Student: The target is protein ZMO0507 from Sphingomonadales.

Target sequence: MFSFSINTGSKKTLYSDLLTTLKELLSEEGDPIANMANTAALIWTYMPDLNWVGFYRAIRSYLILGPFQGKVACVKIPYGRGVCGTAAATGRIQCVRDVHTYPNHISCDPSAASELVIPIRGRQNQILAVIDLESPTMGRFDAEDVEGCSRLMEVLGRFLG

Starting minibinder: NQEEEDLLEAIKVALKAAIEAGNFTNFKYFAKDMLEEVIRLVEKHLPDEISAEELKKKLDEAQ

Predicted structure:
């Protein structure tokens, strides 16, 4: 049974508490799938105004759907396609204020308006997965979200490989 | 075949990003388990973007 103390009063305290909680959650020996699943659930529970959060696992030149919270999603995304595929192919964070203006956007859920995708790197700096956060609110993700989520994914990546 | 076409498109996106950044570290990790296939496709389809020899040199220099 897990009991978390997470202050959602500001993004600063939210991400600080999420980071501490994630480190504790992942400190147990765990399967990479279990760790991704619990991470998605933690983010889903405490970050407001999301309609999807989940992982895509990097397998050769494709992203394959991993653990997630939200509605059913695309199963397979080629590298370079859409927000997730671009993050994987370039290795760069994609923070999209308005998904409907994004070149080569892949719309798995038409209710999503903004999206944040962060590549997740393992211990050898290899991209193992991406995390995809989606919101029905345009401009949901700002620099504070990018920084906070990046720190979370840096921690998670050490437990994925 | 579709897998090869998908890979070629991924190479174009990754290569463009690496050239623009002047940094091939992310491209190196993208290609690591497919290096021979990636080199072959670049040589065959993208010789005007980068030569196979120059690409190999850039990858050797990358972290």
């Amino acid at each position: 049974m897990f009991s978390f103390s997470i202050n959602t009063g500001s993004k600063k305290t939210l991400y600080s508490d999420l980071l501490t909680t994630l480190k504790e959650l992942l400190s147990e020996e765990g399967d990479p799938i279990a760790n991704m699943a619990n991470t998605a659930a933690l983010i889903w529970t405490y970050m407001p105004d999301l309609n999807w959060v989940g992982f895509y696992r990097a397998i050769r030149s494709y992203l394959i759907l991993g653990p997630f919270q939200g509605k059913v999603a695309c199963v397979k995304i080629p590298y370079g396609r859409g927000v997730c595929g671009t993050a994987a192919a370039t290795g760069r964070i994609q923070c999209v204020r308005d998904v409907h203006t994004y070149p080569n956007h892949i719309s798995c859920d038409p209710s999503a308006a903004s999206e944040l995708v962060i590549p997740i790197r393992g211990r050898q700096n290899q991209i193992l997965a991406v995390i995809d956060l989606e919101s029905p609110t345009m401009g949901r993700f700002d620099a504070e979200d990018v920084e906070g989520c990046s720190r979370l994914m840096e921690v998670l990546g050490r437990f994925l490989g | 075949n579709q897998e090869e076409e998908d890979l070629l498109e991924a190479i174009k996106v990754a290569l463009k990003a690496a050239i623009e950044a002047g940094n091939f570290t992310n491209f190196k990790y993208f290609a690591k388990d497919m290096l021979e296939e990636v080199i072959r496709l670049v040589e065959k389809h993208l010789p005007d973007e980068i030569s196979a020899e120059e690409l190999k040199k850039k990858l050797d220099e990358a972290q």

Tutor: All structures and binding effects here are computational predictions, with no experimental measurements behind them.

Student: Is the mutant with E9K, Y29L and F30N predicted to bind more poorly than the starting design?

Tutor: Yes, far more poorly. In the starting binder, E9 on helix 1 grazes the target's R81, while on helix 2, Y29 rests against N125 and Q126, and F30 against Y79. The mutant has no reliable bound model. Losing two aromatic surfaces may be costly, but the charge reversal could also contribute.

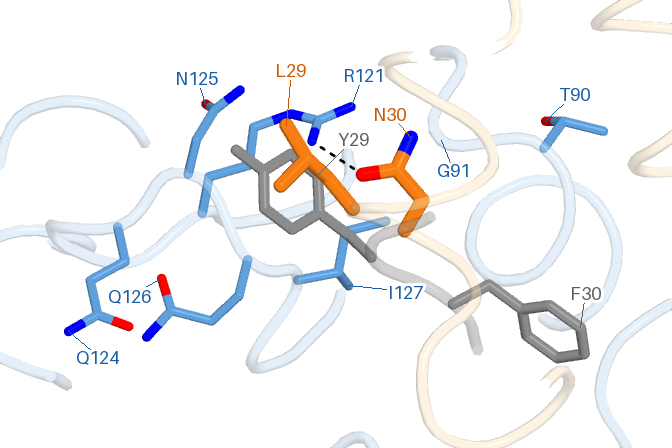
Y29L and F30N near the target's T90 and Q124 to I127, with old side chains in gray, new ones in orange and target residues in blue. Only one of the repeated predictions is pictured each time, with dashes for its possible hydrogen bonds; the text goes by what most predictions agree on, which may be fewer bonds.

Student: How do the predictions categorise L7M with A21D: affinity-enhancing, reducing or neutral?

Tutor: Affinity-enhancing, so this becomes the current lead. Both sit on helix 1. M7 brushes the target's S61, as leucine did. A21 had no steady partner, whereas D21 forms a salt bridge with the target's R92, as the binder's E20 now does too. The binder's N26 also trades a hydrogen bond to R121 for one to the A89 backbone. Two acids meeting an arginine plausibly explain the gain, though neither replacement is tested alone.

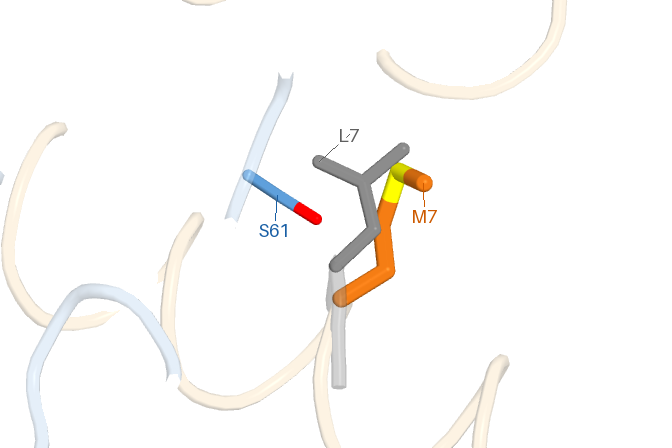
L7M beside the target's S61.

Student: Is A17I with Y29F predicted to improve on the current lead?

Tutor: No, it is a large step backward. On helix 1, I17 reaches the target's A89 as well as T90, but the binder's V13 and A14 lose A89, and D6 loses P78. The branched side chain may prop the helix away. F29 still meets the target's Q126 but lacks the hydroxyl for tyrosine's hydrogen bond to the Q124 backbone.

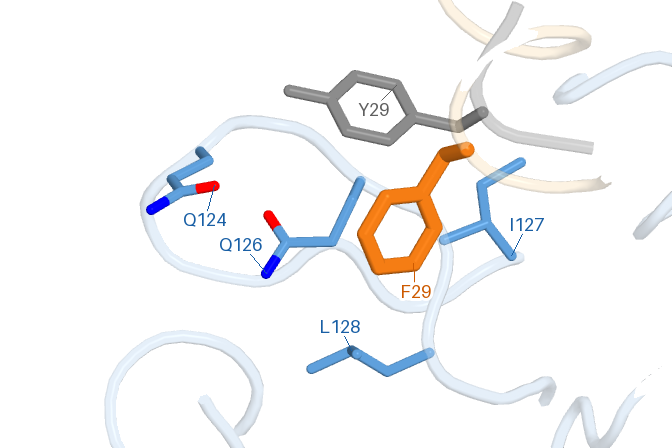
Y29F near the target's Q124, Q126, I127 and L128.

Student: Would ordering A10R with E20T give me a better predicted binder?

Tutor: No, a much worse one, with no dependable pose. In the lead's helix 1, A10 lies against the target's Y79 and E20 pairs with R92. Arginine may be too large for the first site, and threonine cannot form a salt bridge at the second.

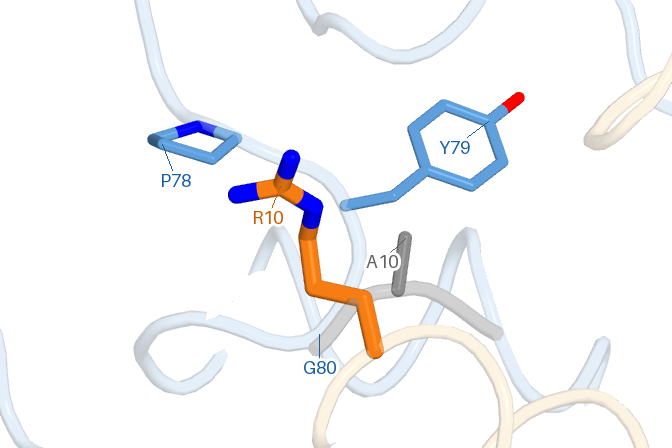
A10R beside the target's P78, Y79 and G80.

Student: Is D21Q expected to be a poorer binder than the current lead?

Tutor: Yes, much poorer. Glutamine still touches the target's R92 and adds a hydrogen bond to the T90 backbone, but the salt bridge disappears. Since this is the only replacement, it suggests that a negative charge here is worth more than those neutral contacts.

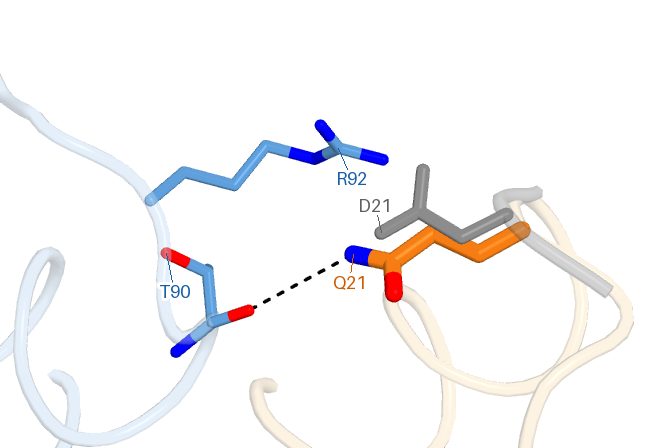
D21Q with the target's T90 and R92.

Student: Which predicted category does A17W fall into?

Tutor: Strongly affinity-reducing. The binder's A17 sits against T90 in a helix of the target, and with tryptophan no convincing complex emerges. A space that suits a methyl group probably cannot hold two fused rings.

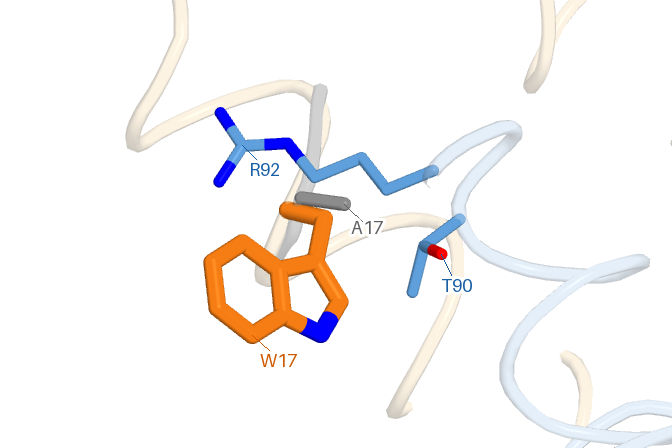
A17W near the target's T90 and R92.

Student: Do E3I, D6T and F30Y together make a predicted improvement?

Tutor: No, a major setback, leaving the binding pose uncertain. Early in the lead's helix 1, E3 skims the target's Y62, while D6 hydrogen-bonds to it and touches both Y62 and P78. F30 contacts S61 and Y79. Threonine may not reproduce aspartate's bond, but the three effects cannot be separated.

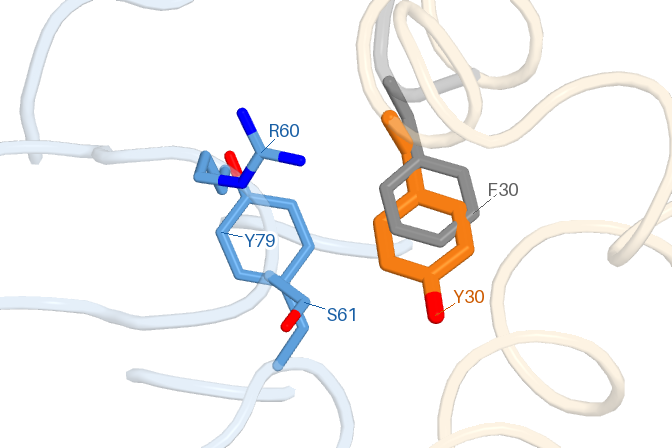
F30Y near the target's R60, S61 and Y79.

Student: Going by the predictions, would N26A with Y29F get me a better binder?

Tutor: No, a worse one. On helix 2, N26 hydrogen-bonds to the target's A89 backbone, whereas alanine makes only glancing contact with A89, T90, G91 and I127. F29 again keeps Q126 and loses the Q124 bond. Giving up both backbone bonds together is a plausible cause.

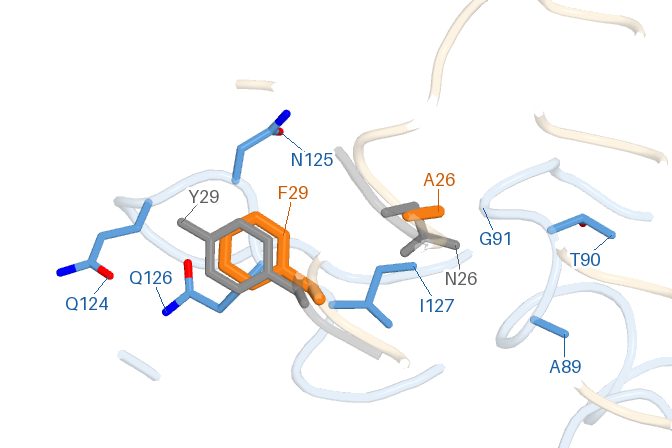
N26A and Y29F near the target's A89 to G91 and Q124 to I127.

Student: Is E9V with N26E modelled as a poorer binder than the current lead?

Tutor: Yes, far poorer, and it cannot be placed reliably. Valine replaces a glutamate that only grazes the target's R81. At binder position 26, glutamate lacks asparagine's hydrogen-bond donor and could put a negative charge near backbone carbonyl oxygens. That seems the likelier problem, though it is not isolated.

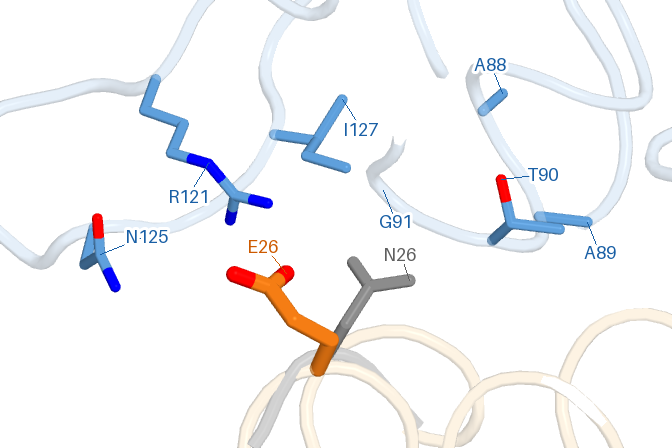
N26E, laid onto the earlier design's pose, near the target's A88 to G91, R121, N125 and I127.

Student: How would you categorise the predicted effect of D6M with A17Q?

Tutor: Sharply affinity-reducing, with no trustworthy bound structure. Methionine cannot stand in for the binder's D6 in its hydrogen bond to the target's Y62, and glutamine brings bulk to the close approach between A17 and the target's T90. Either could unseat helix 1.

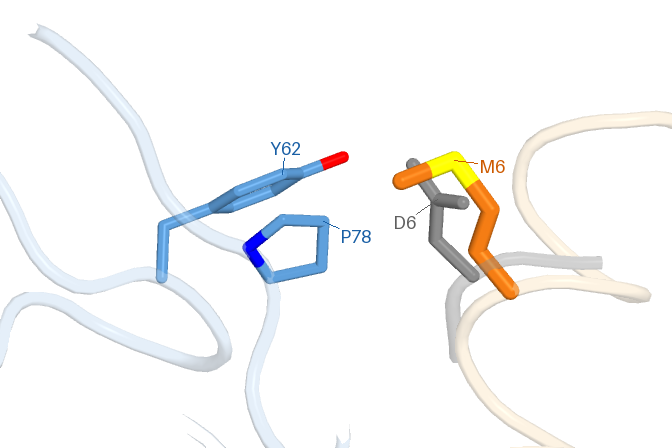
D6M beside the target's Y62 and P78.

Student: Is E20K with D33N expected to be an improvement?

Tutor: No, a large step backward, and the pose is unresolved. D33, in a binder loop, has only slight contact with the target's R60, while E20 forms a salt bridge with R92. Both replacements remove an acid near an arginine, and lysine may add repulsion.

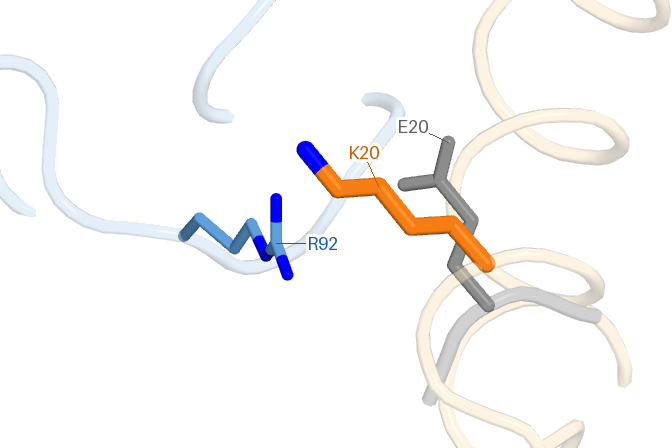
E20K beside the target's R92.

Student: Would V13E be a better binder to order, as modelled?

Tutor: No, a far worse one. V13 on the binder's helix 1 nestles against the target's G80 and A89, and the mutant yields no credible complex. Those small residues offer no compensating charge, so glutamate would probably shed water for little return.

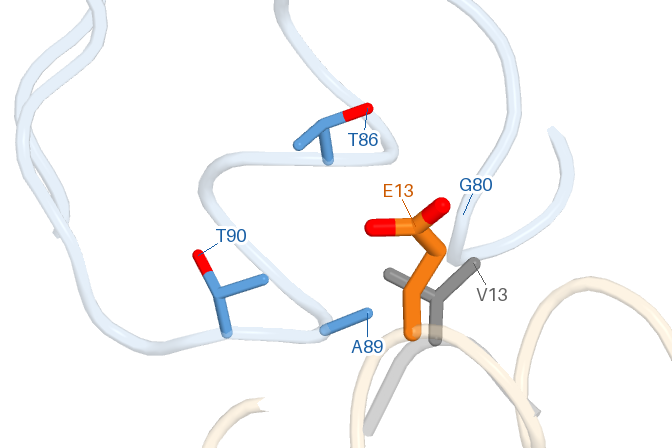
V13E near the target's G80, T86, A89 and T90.

Student: Is the mutant with E20R, N26H and F30V a poorer predicted binder?

Tutor: Yes, poorer. H26 hydrogen-bonds to the target's backbone at A88, A89 and G91, and lies against T90, G91 and I127. However, R20 puts a positive charge beside the target's R92, and V30 keeps Y79 but loses S61. Those costs may mask a useful histidine.

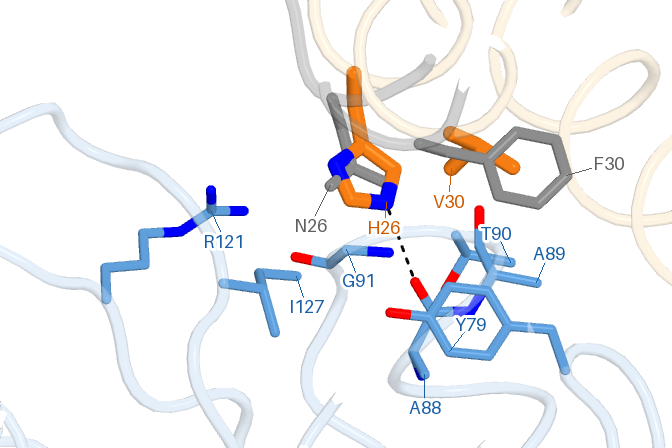
N26H and F30V with the target's Y79, A88 to G91, R121 and I127.

Student: What is the predicted category for E3K, A14V and E20Q together?

Tutor: Heavily affinity-reducing, without a dependable pose. All are on helix 1, where the lead's E3 brushes the target's Y62, A14 touches A89 and E20 pairs with R92. Losing two acids and adding a lysine may suit this arginine-bearing site poorly. That leaves valine's own effect unknown.

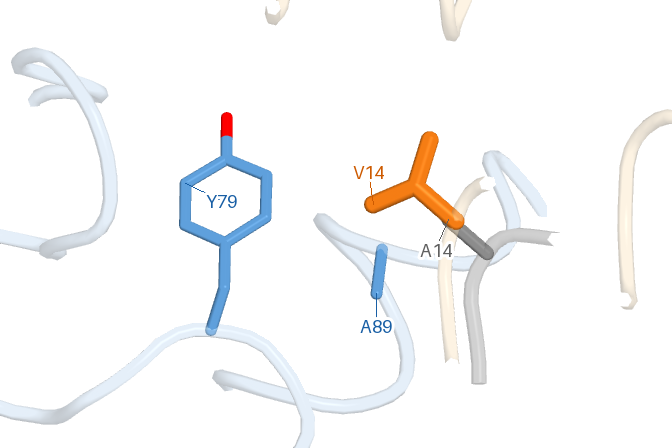
A14V beside the target's Y79 and A89.

Student: Do the predictions make A14I, Y29N and L35H an improvement on the current lead?

Tutor: Yes, an improvement, and all three carry forward. I14 keeps the target's A89 and also reaches Y79, and that added hydrophobic contact may drive the gain. N29 retains Q126 without the Q124 bond, so that bond appears dispensable. Position 35, on helix 3, has no steady target contact before or after. The binder's D6 loses its contact with P78.

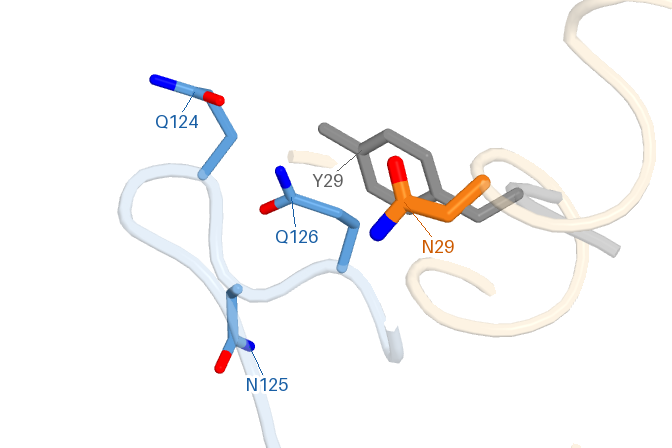
Y29N beside the target's Q124, N125 and Q126.

Student: Would ordering F30Y alone give me a better predicted binder than I have now?

Tutor: No, a worse one. Tyrosine stays against the target's Y79 and hydrogen-bonds to S61, but the close packing against S61 from both F30 and the binder's M7 is lost. The hydroxyl may disturb a snug fit by more than its bond repays.

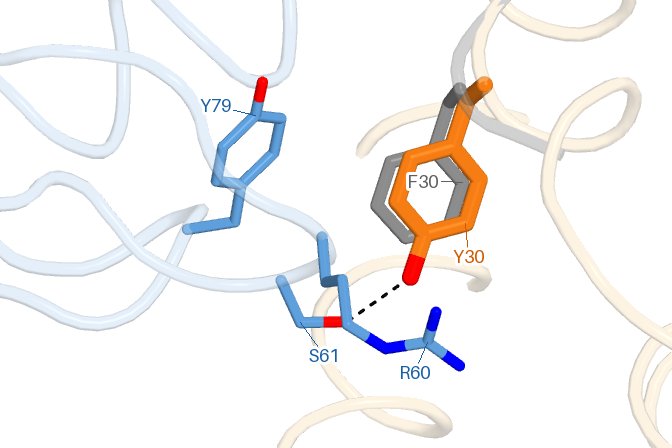
F30Y with the target's R60, S61 and Y79.

Student: Is L59I expected to bind more poorly than the current lead?

Tutor: No, about equally, so the lead keeps leucine. Neither side chain makes steady target contact from this position on helix 4, and such a conservative replacement probably disturbs little.

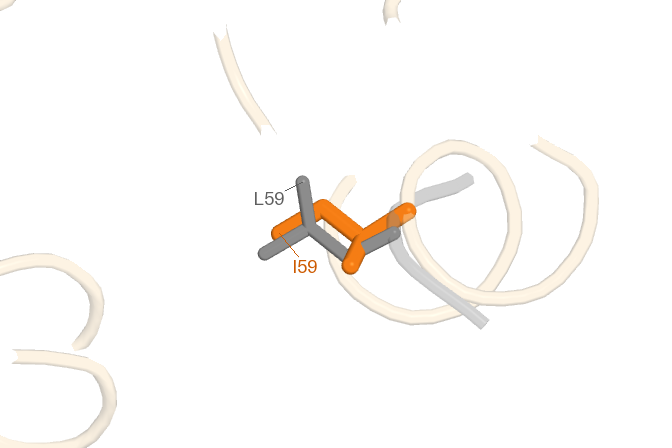
L59I, with no target residue close enough to be drawn.

Student: How do the predictions categorise D21T with N29G?

Tutor: Affinity-reducing. T21 only skims the target's R92, and the salt bridges from both binder positions 20 and 21 vanish. G29 hardly reaches Q126, while V13 loses G80 and F30 loses S61. New contacts from the binder's M7 to R60, A10 to S61 and N26 to the A88 backbone apparently fail to compensate. Glycine may also loosen helix 2.

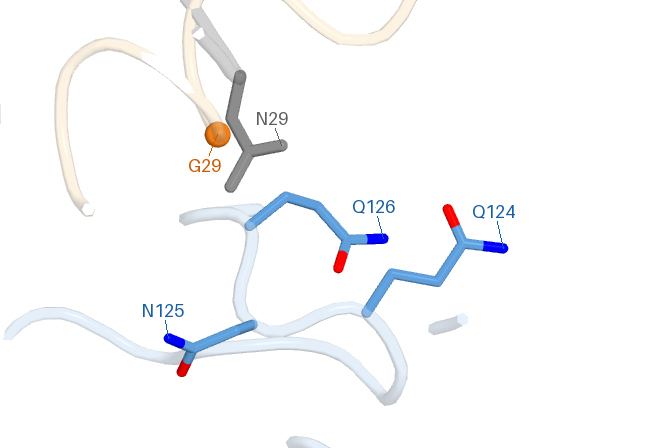
N29G near the target's Q124, N125 and Q126.

Student: Is I19K a predicted improvement on the current lead?

Tutor: Yes, an improvement, and it is kept. Neither isoleucine nor lysine at this helix 1 position steadily contacts the target. The binder's D6 regains contact with P78, so the effect may be indirect, but the contacts offer no clear explanation.

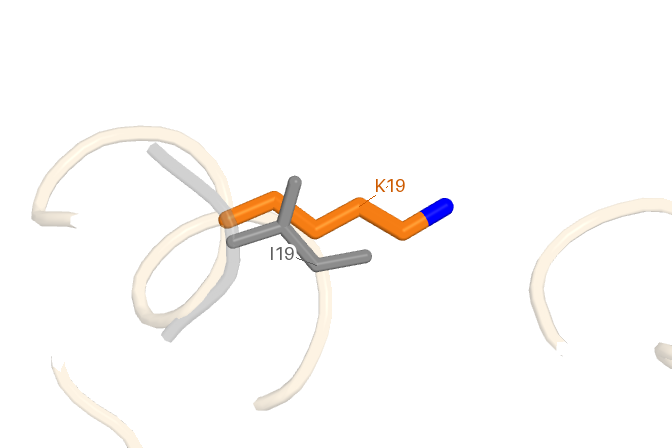
I19K, with no target residue near enough to be drawn.

Student: Which design is best overall?

Tutor: That last mutant, which combines L7M, A14I, I19K, A21D, Y29N and L35H. It is predicted to bind far better than the starting design, with a confidently modelled interface.

Final sequence: NQEEEDMLEAIKVILKAAKEDGNFTNFKNFAKDMHEEVIRLVEKHLPDEISAEELKKKLDEAQ

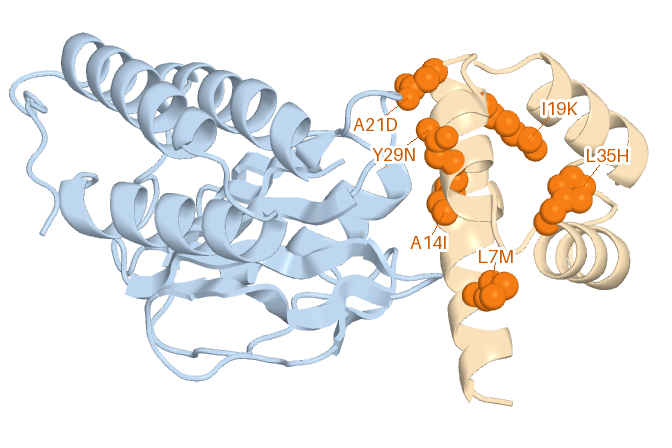
The whole final complex, with the target pale blue, the binder pale orange and side chains that differ from the start as orange spheres.

Student: What does this target want from a binder?

Tutor: The predictions favor a close-fitting nonpolar centre with acids on either side. At one end, the binder's E20 and D21 pair with the target's R92, with the clearest evidence for D21. At the other, E3 and E37 pair with R60, which M34 also touches, and D6 hydrogen-bonds to Y62.

In between, they favor small alanines at binder positions 10 and 17, against the target's Y79 and T90, and valine at 13, against G80 and A89. Position 14 has room for isoleucine, reaching Y79 and A89. Phenylalanine at 30 covers Y79 and S61, with M7 also meeting S61. Position 26 seems to want a hydrogen-bond donor for the backbone around A89, while 29 can meet Q126 without an aromatic ring.

The predictions disfavor bulk at 17, glutamate at 13, tyrosine at 30 and loss of the charge at 21. From combined replacements only, they also caution against bulk at 10, losing D6, and neutral or positive side chains at 20.